Side-chain changes in a minibinder against Bacillota Hsp90

Target, heat-shock protein Hsp90 from Bacillota (possibly a single domain): MMDKATIKAKVEAMVAAPSCCAELKEAGERYLKAVGTADEKTEGKKLIDELKADVCTIDDVIGLFTSAKGEELFGKERAASMAEHAKEVKANGGKYCDCLACAPGKELMDAEADIVG

Starting binder, 94 residues: SERERLYLLIVHKIRQFMAQTIIALKEAFEANGNFLYLDGVYVGREMYEELIARMVGDAEELEELLRRGEYRELERVAKEHAAFLWGIMDALNQ

This is the structural model for those sequences.
């Protein structure tokens, strides 16, 4: 169970991360303004929906780095290395990309019930 | 769309690489006394700050291209930016 102060801190960390995209940053900032107001749960739902749209699943990562497009963009050797790492993350039970923005995003998605009520 | 989701993923992964590269560069720079040699090139404070600014600006360029739907240019730029990031990481690991 994640308490409200911890949720707020995670959202703050996520929006501050260099890897956080503009849409997720906007959703996170709206949620932070709504904490303690009547809009908190509504903005929390929107944040969770944006997280689910923007946080990369480990299967997405594997798919990209094993694809012809991935090999074209990143090179065959590097794509294979990234795919192998992602497969190891999945084999260890990880469902999401473990980057700086995705790590707090995963924690927030796991705490969905605490955020949306 | 599925096409939009592909390019979103590509941009996201490059932002991830950027963040990892900035962290690695900062740690190496500070541990070495606020200078480095990357692939034989001296990196003092000014060059270090320029490298970080370049990496952040590159990622911002990709997000702009994604938002405008300029996917052909996005692919070209993404390939160049990914290669730049990996070049820095390779040099740091020497």
């Amino acid at each position: 169970m994640m308490d409200k102060a911890t949720i707020k801190a995670k959202v703050e960390a996520m929006v501050a991360a260099p890897s956080c995209c503009a849409e997720l940053k906007e959703a996170g900032e709206r949620y932070l303004k709504a904490v303690g107001t009547a809009d908190e749960k509504t903005e929390g739902k929107k944040l969770i929906d944006e997280l689910k749209a923007d946080v990369c699943t480990i299967d997405d990562v594997i798919g990209l780095f094993t694809s012809a497009k991935g090999e074209e963009l990143f090179g065959k050797e590097r794509a294979a290395s990234m795919a192998e790492h992602a497969k190891e993350v999945k084999a260890n039970g990880g469902k999401y990309c473990d980057c700086l923005a995705c790590a707090p995003g995963k924690e927030l998605m796991d705490a969905e019930a605490d955020i949306v009520g | 769309s599925e096409r939009e989701r592909l390019y979103l993923l590509i941009v996201h992964k490059i932002r991830q690489f950027m963040a990892q590269t900035i962290i690695a560069l900062k740690e190496a720079f500070e541990a070495n006394g606020n200078f480095l040699y990357l692939d034989g090139v001296y990196v003092g404070r000014e060059m270090y700050e320029e490298l970080i600014a370049r990496m952040v600006g590159d990622a911002e360029e990709l997000e702009e291209l994604l938002r405008r739907g300029e996917y052909r240019e996005l692919e070209r730029v993404a390939k160049e930016h990914a290669a730049f990031l990996w070049g820095i990481m390779d040099a740091l690991n020497q």

The site combined helices and loops. Target helices supplied a nonpolar surface of V61, L64, F65, L73, F74 and M82, with charged D60, K69 and R78 alongside. Target loops supplied P18, S19, L100 and several cysteines. The binder met this site mainly through helix 1, supported by helices 2 and 3. All structures and effects on binding were computed, not measured.

Round 1 made L9G and F17R in helix 1. L9 had rested against target C56, D60 and L64, and F17 against target F65, F74 and M82. Following these changes, the binder was predicted to bind far less tightly than the start. No reliable pose emerged. Stripping one nonpolar side chain and charging another plausibly spoiled the packing, though their effects could not be separated.

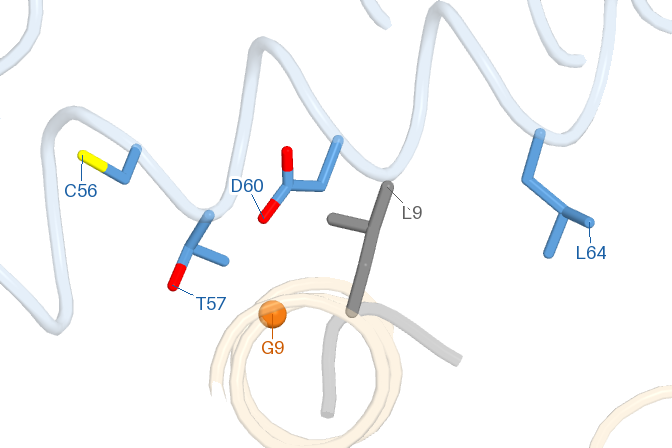
L9G, with the old side chain gray, the new residue orange, and target C56, T57, D60 and L64 blue. The close-ups each come from a single predicted structure, whose polar contacts are dashed; the text follows the consensus of the predictions, so the two can differ.

Round 2 paired H12L in helix 1 with K79Y in helix 3. H12 had touched target C56 and C102, and K79 target L73. When these were introduced, predicted binding declined. The complex could not be modelled with confidence, so contacts offered no explanation.

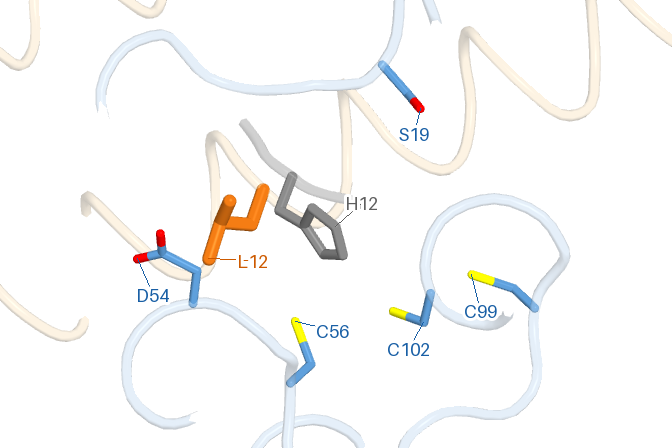
H12L near target S19, D54, C56, C99 and C102.

Round 3 tried D90R in helix 3, reversing a charge that had formed a salt bridge with target R78. The computed result was no real change from the start. R90 found no lasting partner, while binder F17 gained contact with target R78. The bridge appeared dispensable, and the starting design stayed.

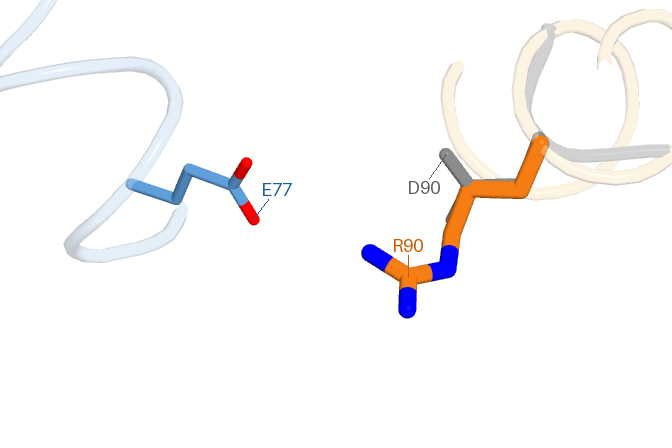
D90R near target E77, with the old binder laid onto the new pose.

Round 4 made I10V, shortening a helix 1 side chain that lay against target L64 and L73. For this variant, predicted affinity held steady. Valine reached the same leucines, suggesting that the extra carbon of isoleucine added little. The change was not kept.

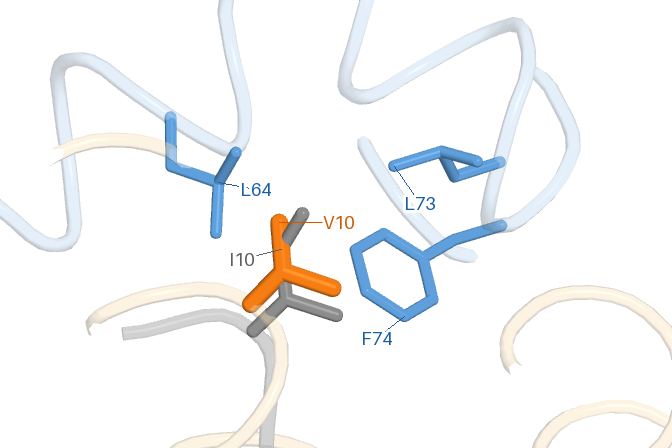
I10V beside target L64, L73 and F74.

Round 5 combined L8K and L9I in helix 1. L8 had only grazed target A53 and D54, whereas L9 sat against target C56, D60 and L64. The pair presumably made the binder superior to the start, and it became the best design so far. Both positions kept their neighbours, and binder R5 gained a hydrogen bond to the backbone of target V55. Lysine may have suited the acidic edge better than leucine, but neither change was tested alone here.

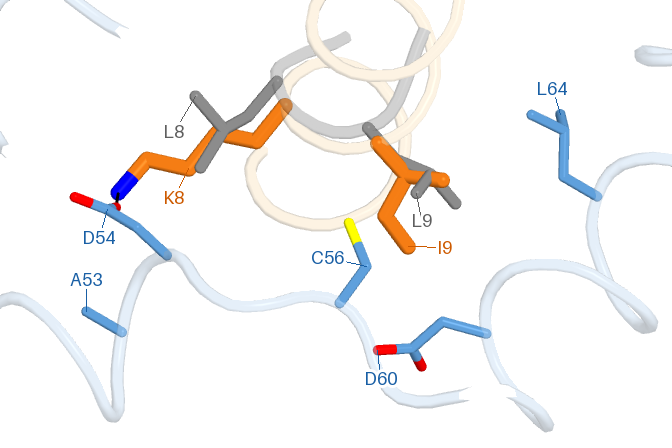
L8K and L9I with target A53, D54, C56, D60 and L64.

Round 6 made Q16V in helix 1 and W86N in helix 3. Q16 had contacted target C99, and W86 had leaned on target F74 and R78. Versus the best design so far, this variant was predicted to bind far better, and both changes were carried forward. V16 stayed on target C99, while N86 hydrogen-bonded to target R78 and the backbone of target F74. A compact nonpolar group beside cysteine, polar bonds in place of a bulky ring, or both could account for the gain.

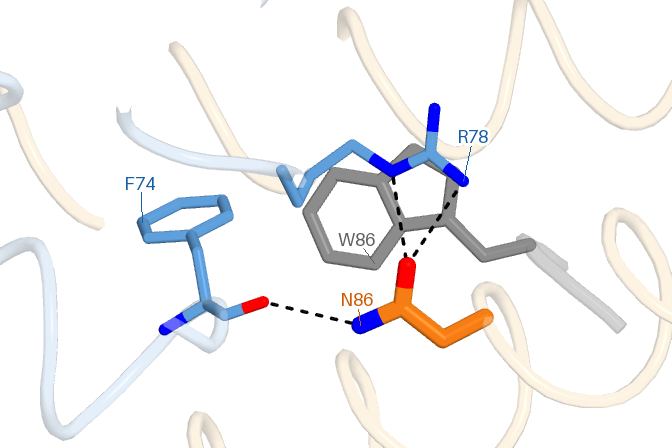
W86N beside target F74 and R78.

Round 7 put charges into helix 1 with I10E and M18K. I10 had touched target L64 and L73, and M18 had brushed target P18. After these changes, the binder was expected to bind about as tightly as before, and neither was kept. E10 lay against target K69 and L73, K18 remained marginal, and binder K8 gained a salt bridge with target D54. Favorable charges may have offset the lost nonpolar contact.

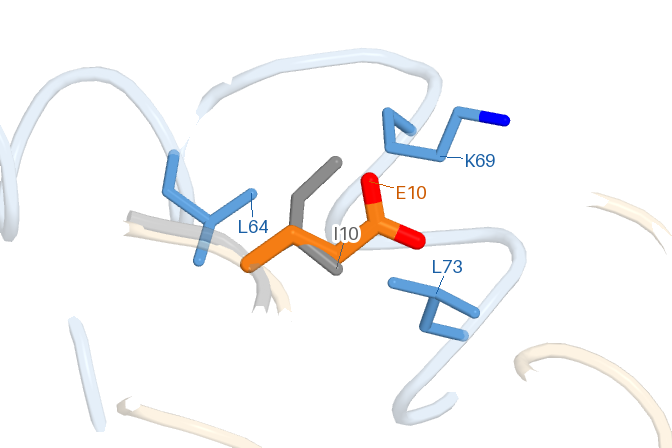
I10E with target L64, K69 and L73.

Round 8 tried I9E in helix 1 and A82P in helix 3. I9 had contacted target D60 and L64, and A82 target F74. With both introduced, predicted binding declined sharply, and no dependable pose was found. Glutamate could have been repelled by target D60, and proline, which lacks a backbone amide hydrogen, could have disrupted its helix.

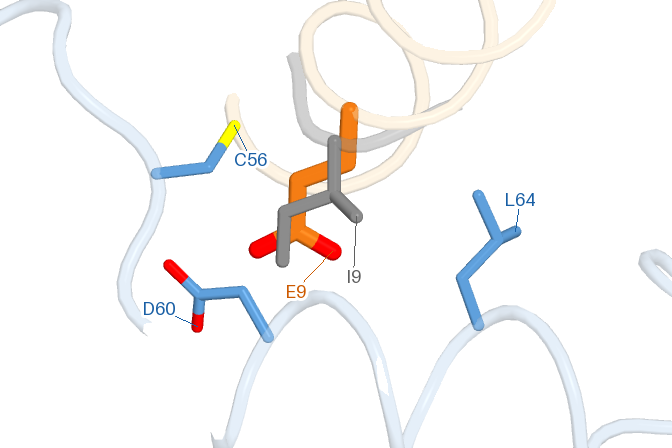
I9E near target C56, D60 and L64.

Round 9 made I9L alone, restoring leucine where isoleucine had met target D60 and L64. The prediction was essentially no change from the best design so far, so I9 stayed. Leucine also reached target C56, which binder H12 ceased to touch. The isomers seemed interchangeable, hinting that L8K mattered more in round 5, although the background had since changed.

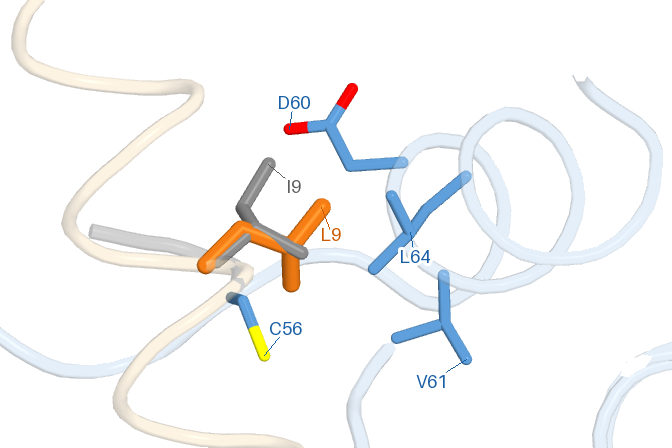
I9L with target C56, D60, V61 and L64.

Round 10 combined H12S with R67N in helix 2. H12 had nestled against target C56 and C102, and R67 had formed a salt bridge with target E23. For this variant, modelled affinity declined. S12 scarcely reached target C56, and N67 only skimmed target E23. Both replacements were probably too short to do the old jobs, and asparagine also lacked the charge.

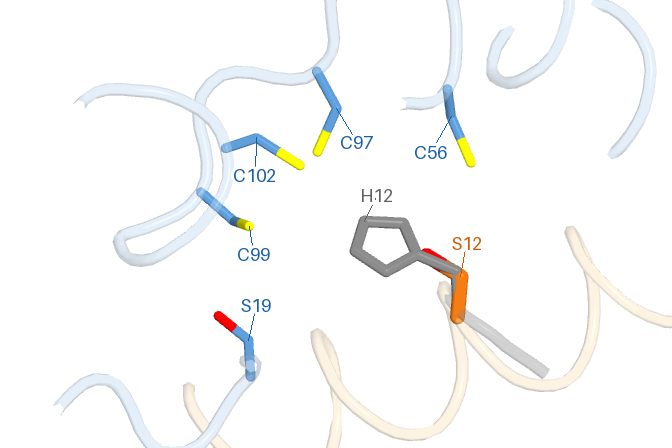
H12S among target S19, C56, C97, C99 and C102.

Round 11 made K13W and K79G. In helix 1, K13 had lain across target V61, L64 and F65, while K79 lightly touched target E72 and L73. These changes presumably left the binder far inferior to the best design so far. W13 kept the old contacts and added target M82 and C97, yet binder I10 left target L64, and binder R15 exchanged its backbone bonds at target P18 and C20 for bonding at S19. The large ring may have displaced helix 1, or glycine may have loosened helix 3. A side chain can touch more of the target without improving the design.

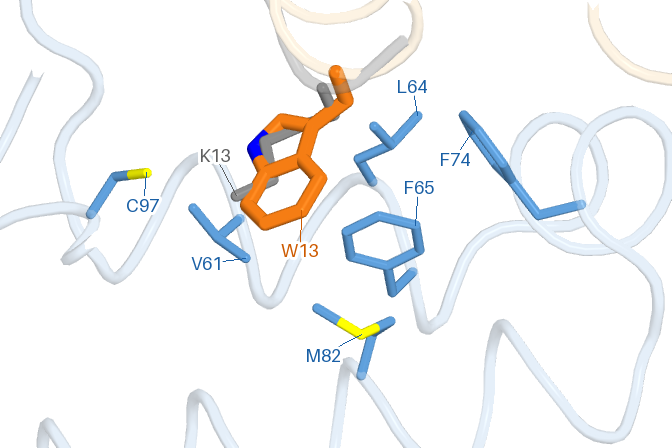
K13W with target V61, L64, F65, F74, M82 and C97.

Round 12 tried I14A, trimming a helix 1 residue that touched target F74. Against the best design so far, it was predicted to bind about equally well and was not adopted. Alanine still met target F74, although binder F17 no longer did. Bulk at position 14 seemed unnecessary.

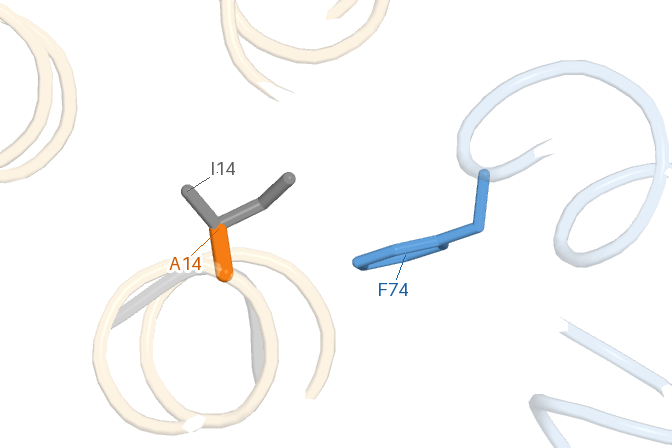
I14A beside target F74.

Round 13 paired I9L with A19L in helix 1. I9 had rested on target D60 and L64, and A19 on target loop residues P18 and S19. Following these changes, the binder was expected to bind less tightly. L9 added target C56 and V61, while L19 kept target P18 but lost S19. Because I9L alone had been neutral, A19L was the likelier cause, perhaps because a bulky nonpolar group offered nothing to the loop's polar atoms.

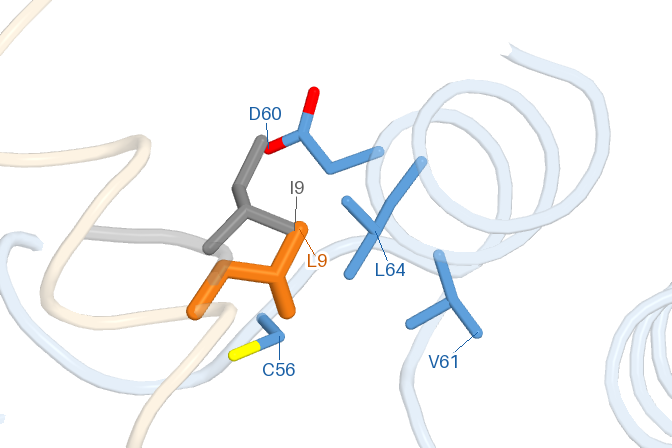
I9L against target C56, D60, V61 and L64.

Round 14 made E63N and R67K in helix 2. E63 had touched target C21 and bonded to the backbone of target A22, near the like charge of target E23, which paired with binder R67. When these were introduced, computed binding held steady, and neither was retained. N63 traded the old contacts for a hydrogen bond to target E23, and K67 preserved the salt bridge. Either positive residue apparently served at position 67.

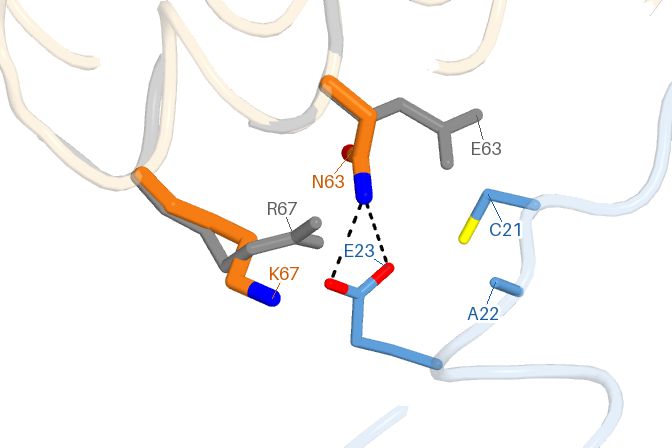
E63N and R67K with target C21, A22 and E23.

Round 15 combined R5K in helix 1 with K79F. R5 had formed a salt bridge with target D60, and K79 had grazed target E72 and L73. The predicted outcome was a regression from the best design so far. K5 kept the bridge and F79 remained peripheral, while binder A82 lost target F74 and binder M89 gained target R78. Helix 3 may have shifted, but the contacts did not clearly explain the decline.

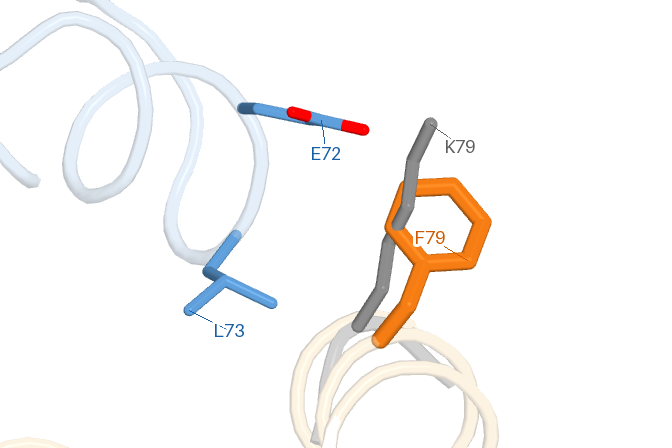
K79F near target E72 and L73.

Round 16 made R15K and V16L in helix 1. R15 had hydrogen-bonded to the backbone of target P18 and C20 while lying along target S19, C20 and C21, and V16 had touched target C99. For this pair, predicted affinity fell. K15 retained only the contact with target S19 and the bond to C20, and L16 stayed on target C99. Lysine probably could not span the loop as arginine's broad guanidinium group did, though the larger leucine may also have contributed.

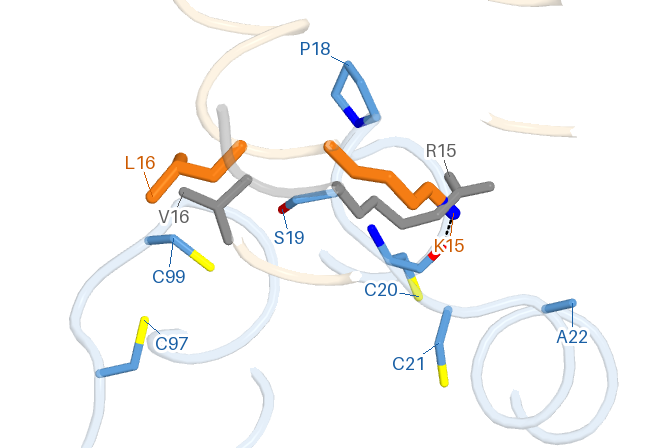
R15K and V16L with target P18 through A22, C97 and C99.

Round 17 tried L6F in helix 1 and D90T in helix 3. L6 had made only glancing contact with target L64, as had D90 with target R78. The changes presumably left the binder on par with the best design so far, and were not kept. F6 settled against target L64 and K69, and T90 had no stable partner. Extra packing near the start of helix 1 seemed to add little.

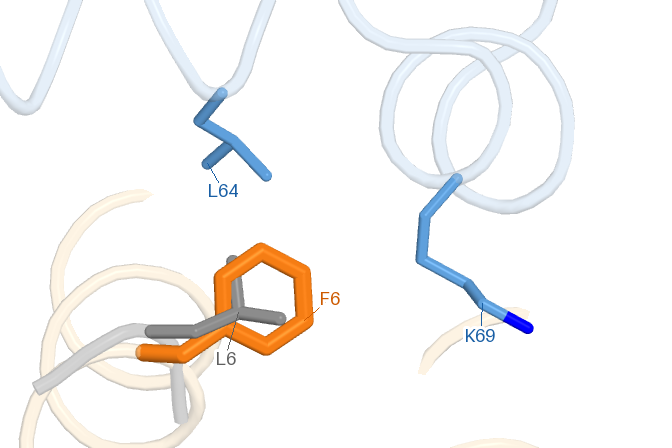
L6F beside target L64 and K69.

Round 18 made A19E, where alanine had rested on target P18 and S19. Versus the best design so far, this variant was predicted to bind better, and it was kept. E19 preserved those contacts, reached target L100, and hydrogen-bonded to the target's S19 side chain and the backbone of S19 and L100. Binder K8 also gained a salt bridge with target D54. The carboxylate probably linked the target loops by accepting hydrogen bonds, which neither an alanine nor a leucine side chain could do.

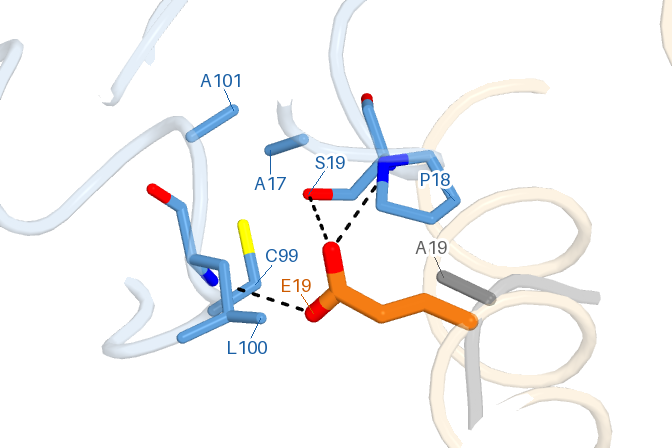
A19E with target A17, P18, S19, C99, L100 and A101.

The best design overall carried L8K, L9I, Q16V, A19E and W86N, and was predicted to bind far better than the start, with a confidently modelled interface.

Its sequence: SERERLYKIIVHKIRVFMEQTIIALKEAFEANGNFLYLDGVYVGREMYEELIARMVGDAEELEELLRRGEYRELERVAKEHAAFLNGIMDALNQ

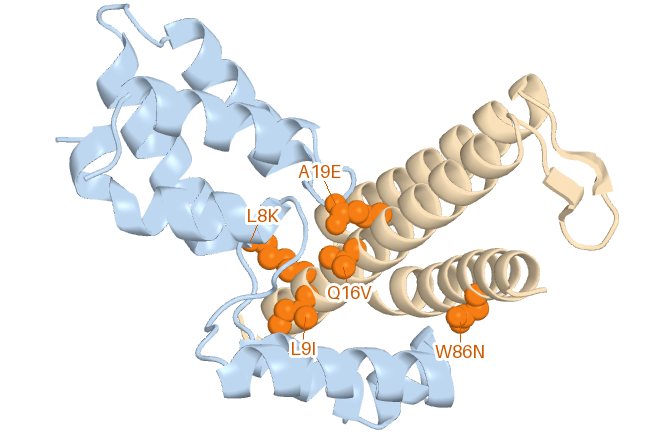
The final complex, with the target pale blue, the binder pale orange, and side chains that differ from the start as orange spheres.

Against this target, the predictions favored an interface carried by binder helix 1. Its packing face used isoleucine or leucine at 9, histidine at 12 against the target cysteines, the slender chain of lysine at 13, and phenylalanine at 17. Toward the target loops, they favored side chains that bond to backbone, with arginine at 15 and, on the cleanest evidence, glutamate at 19. Valine at 16 and asparagine at 86 were favored as a pair, and positive residues at binder positions 5, 8 and 67 matched target D60, D54 and E23. Binder positions 6, 10, 14, 18, 63 and 90 tolerated the replacements tried.

The predictions disfavored binders with glycine or glutamate at 9, leucine or serine at 12, tryptophan at 13, arginine at 17, leucine at 19 or proline at 82, as well as the R15K and V16L pair and every variant that replaced K79. These changes all came in pairs, so most remained cautions about combinations, with the share of each residue unresolved.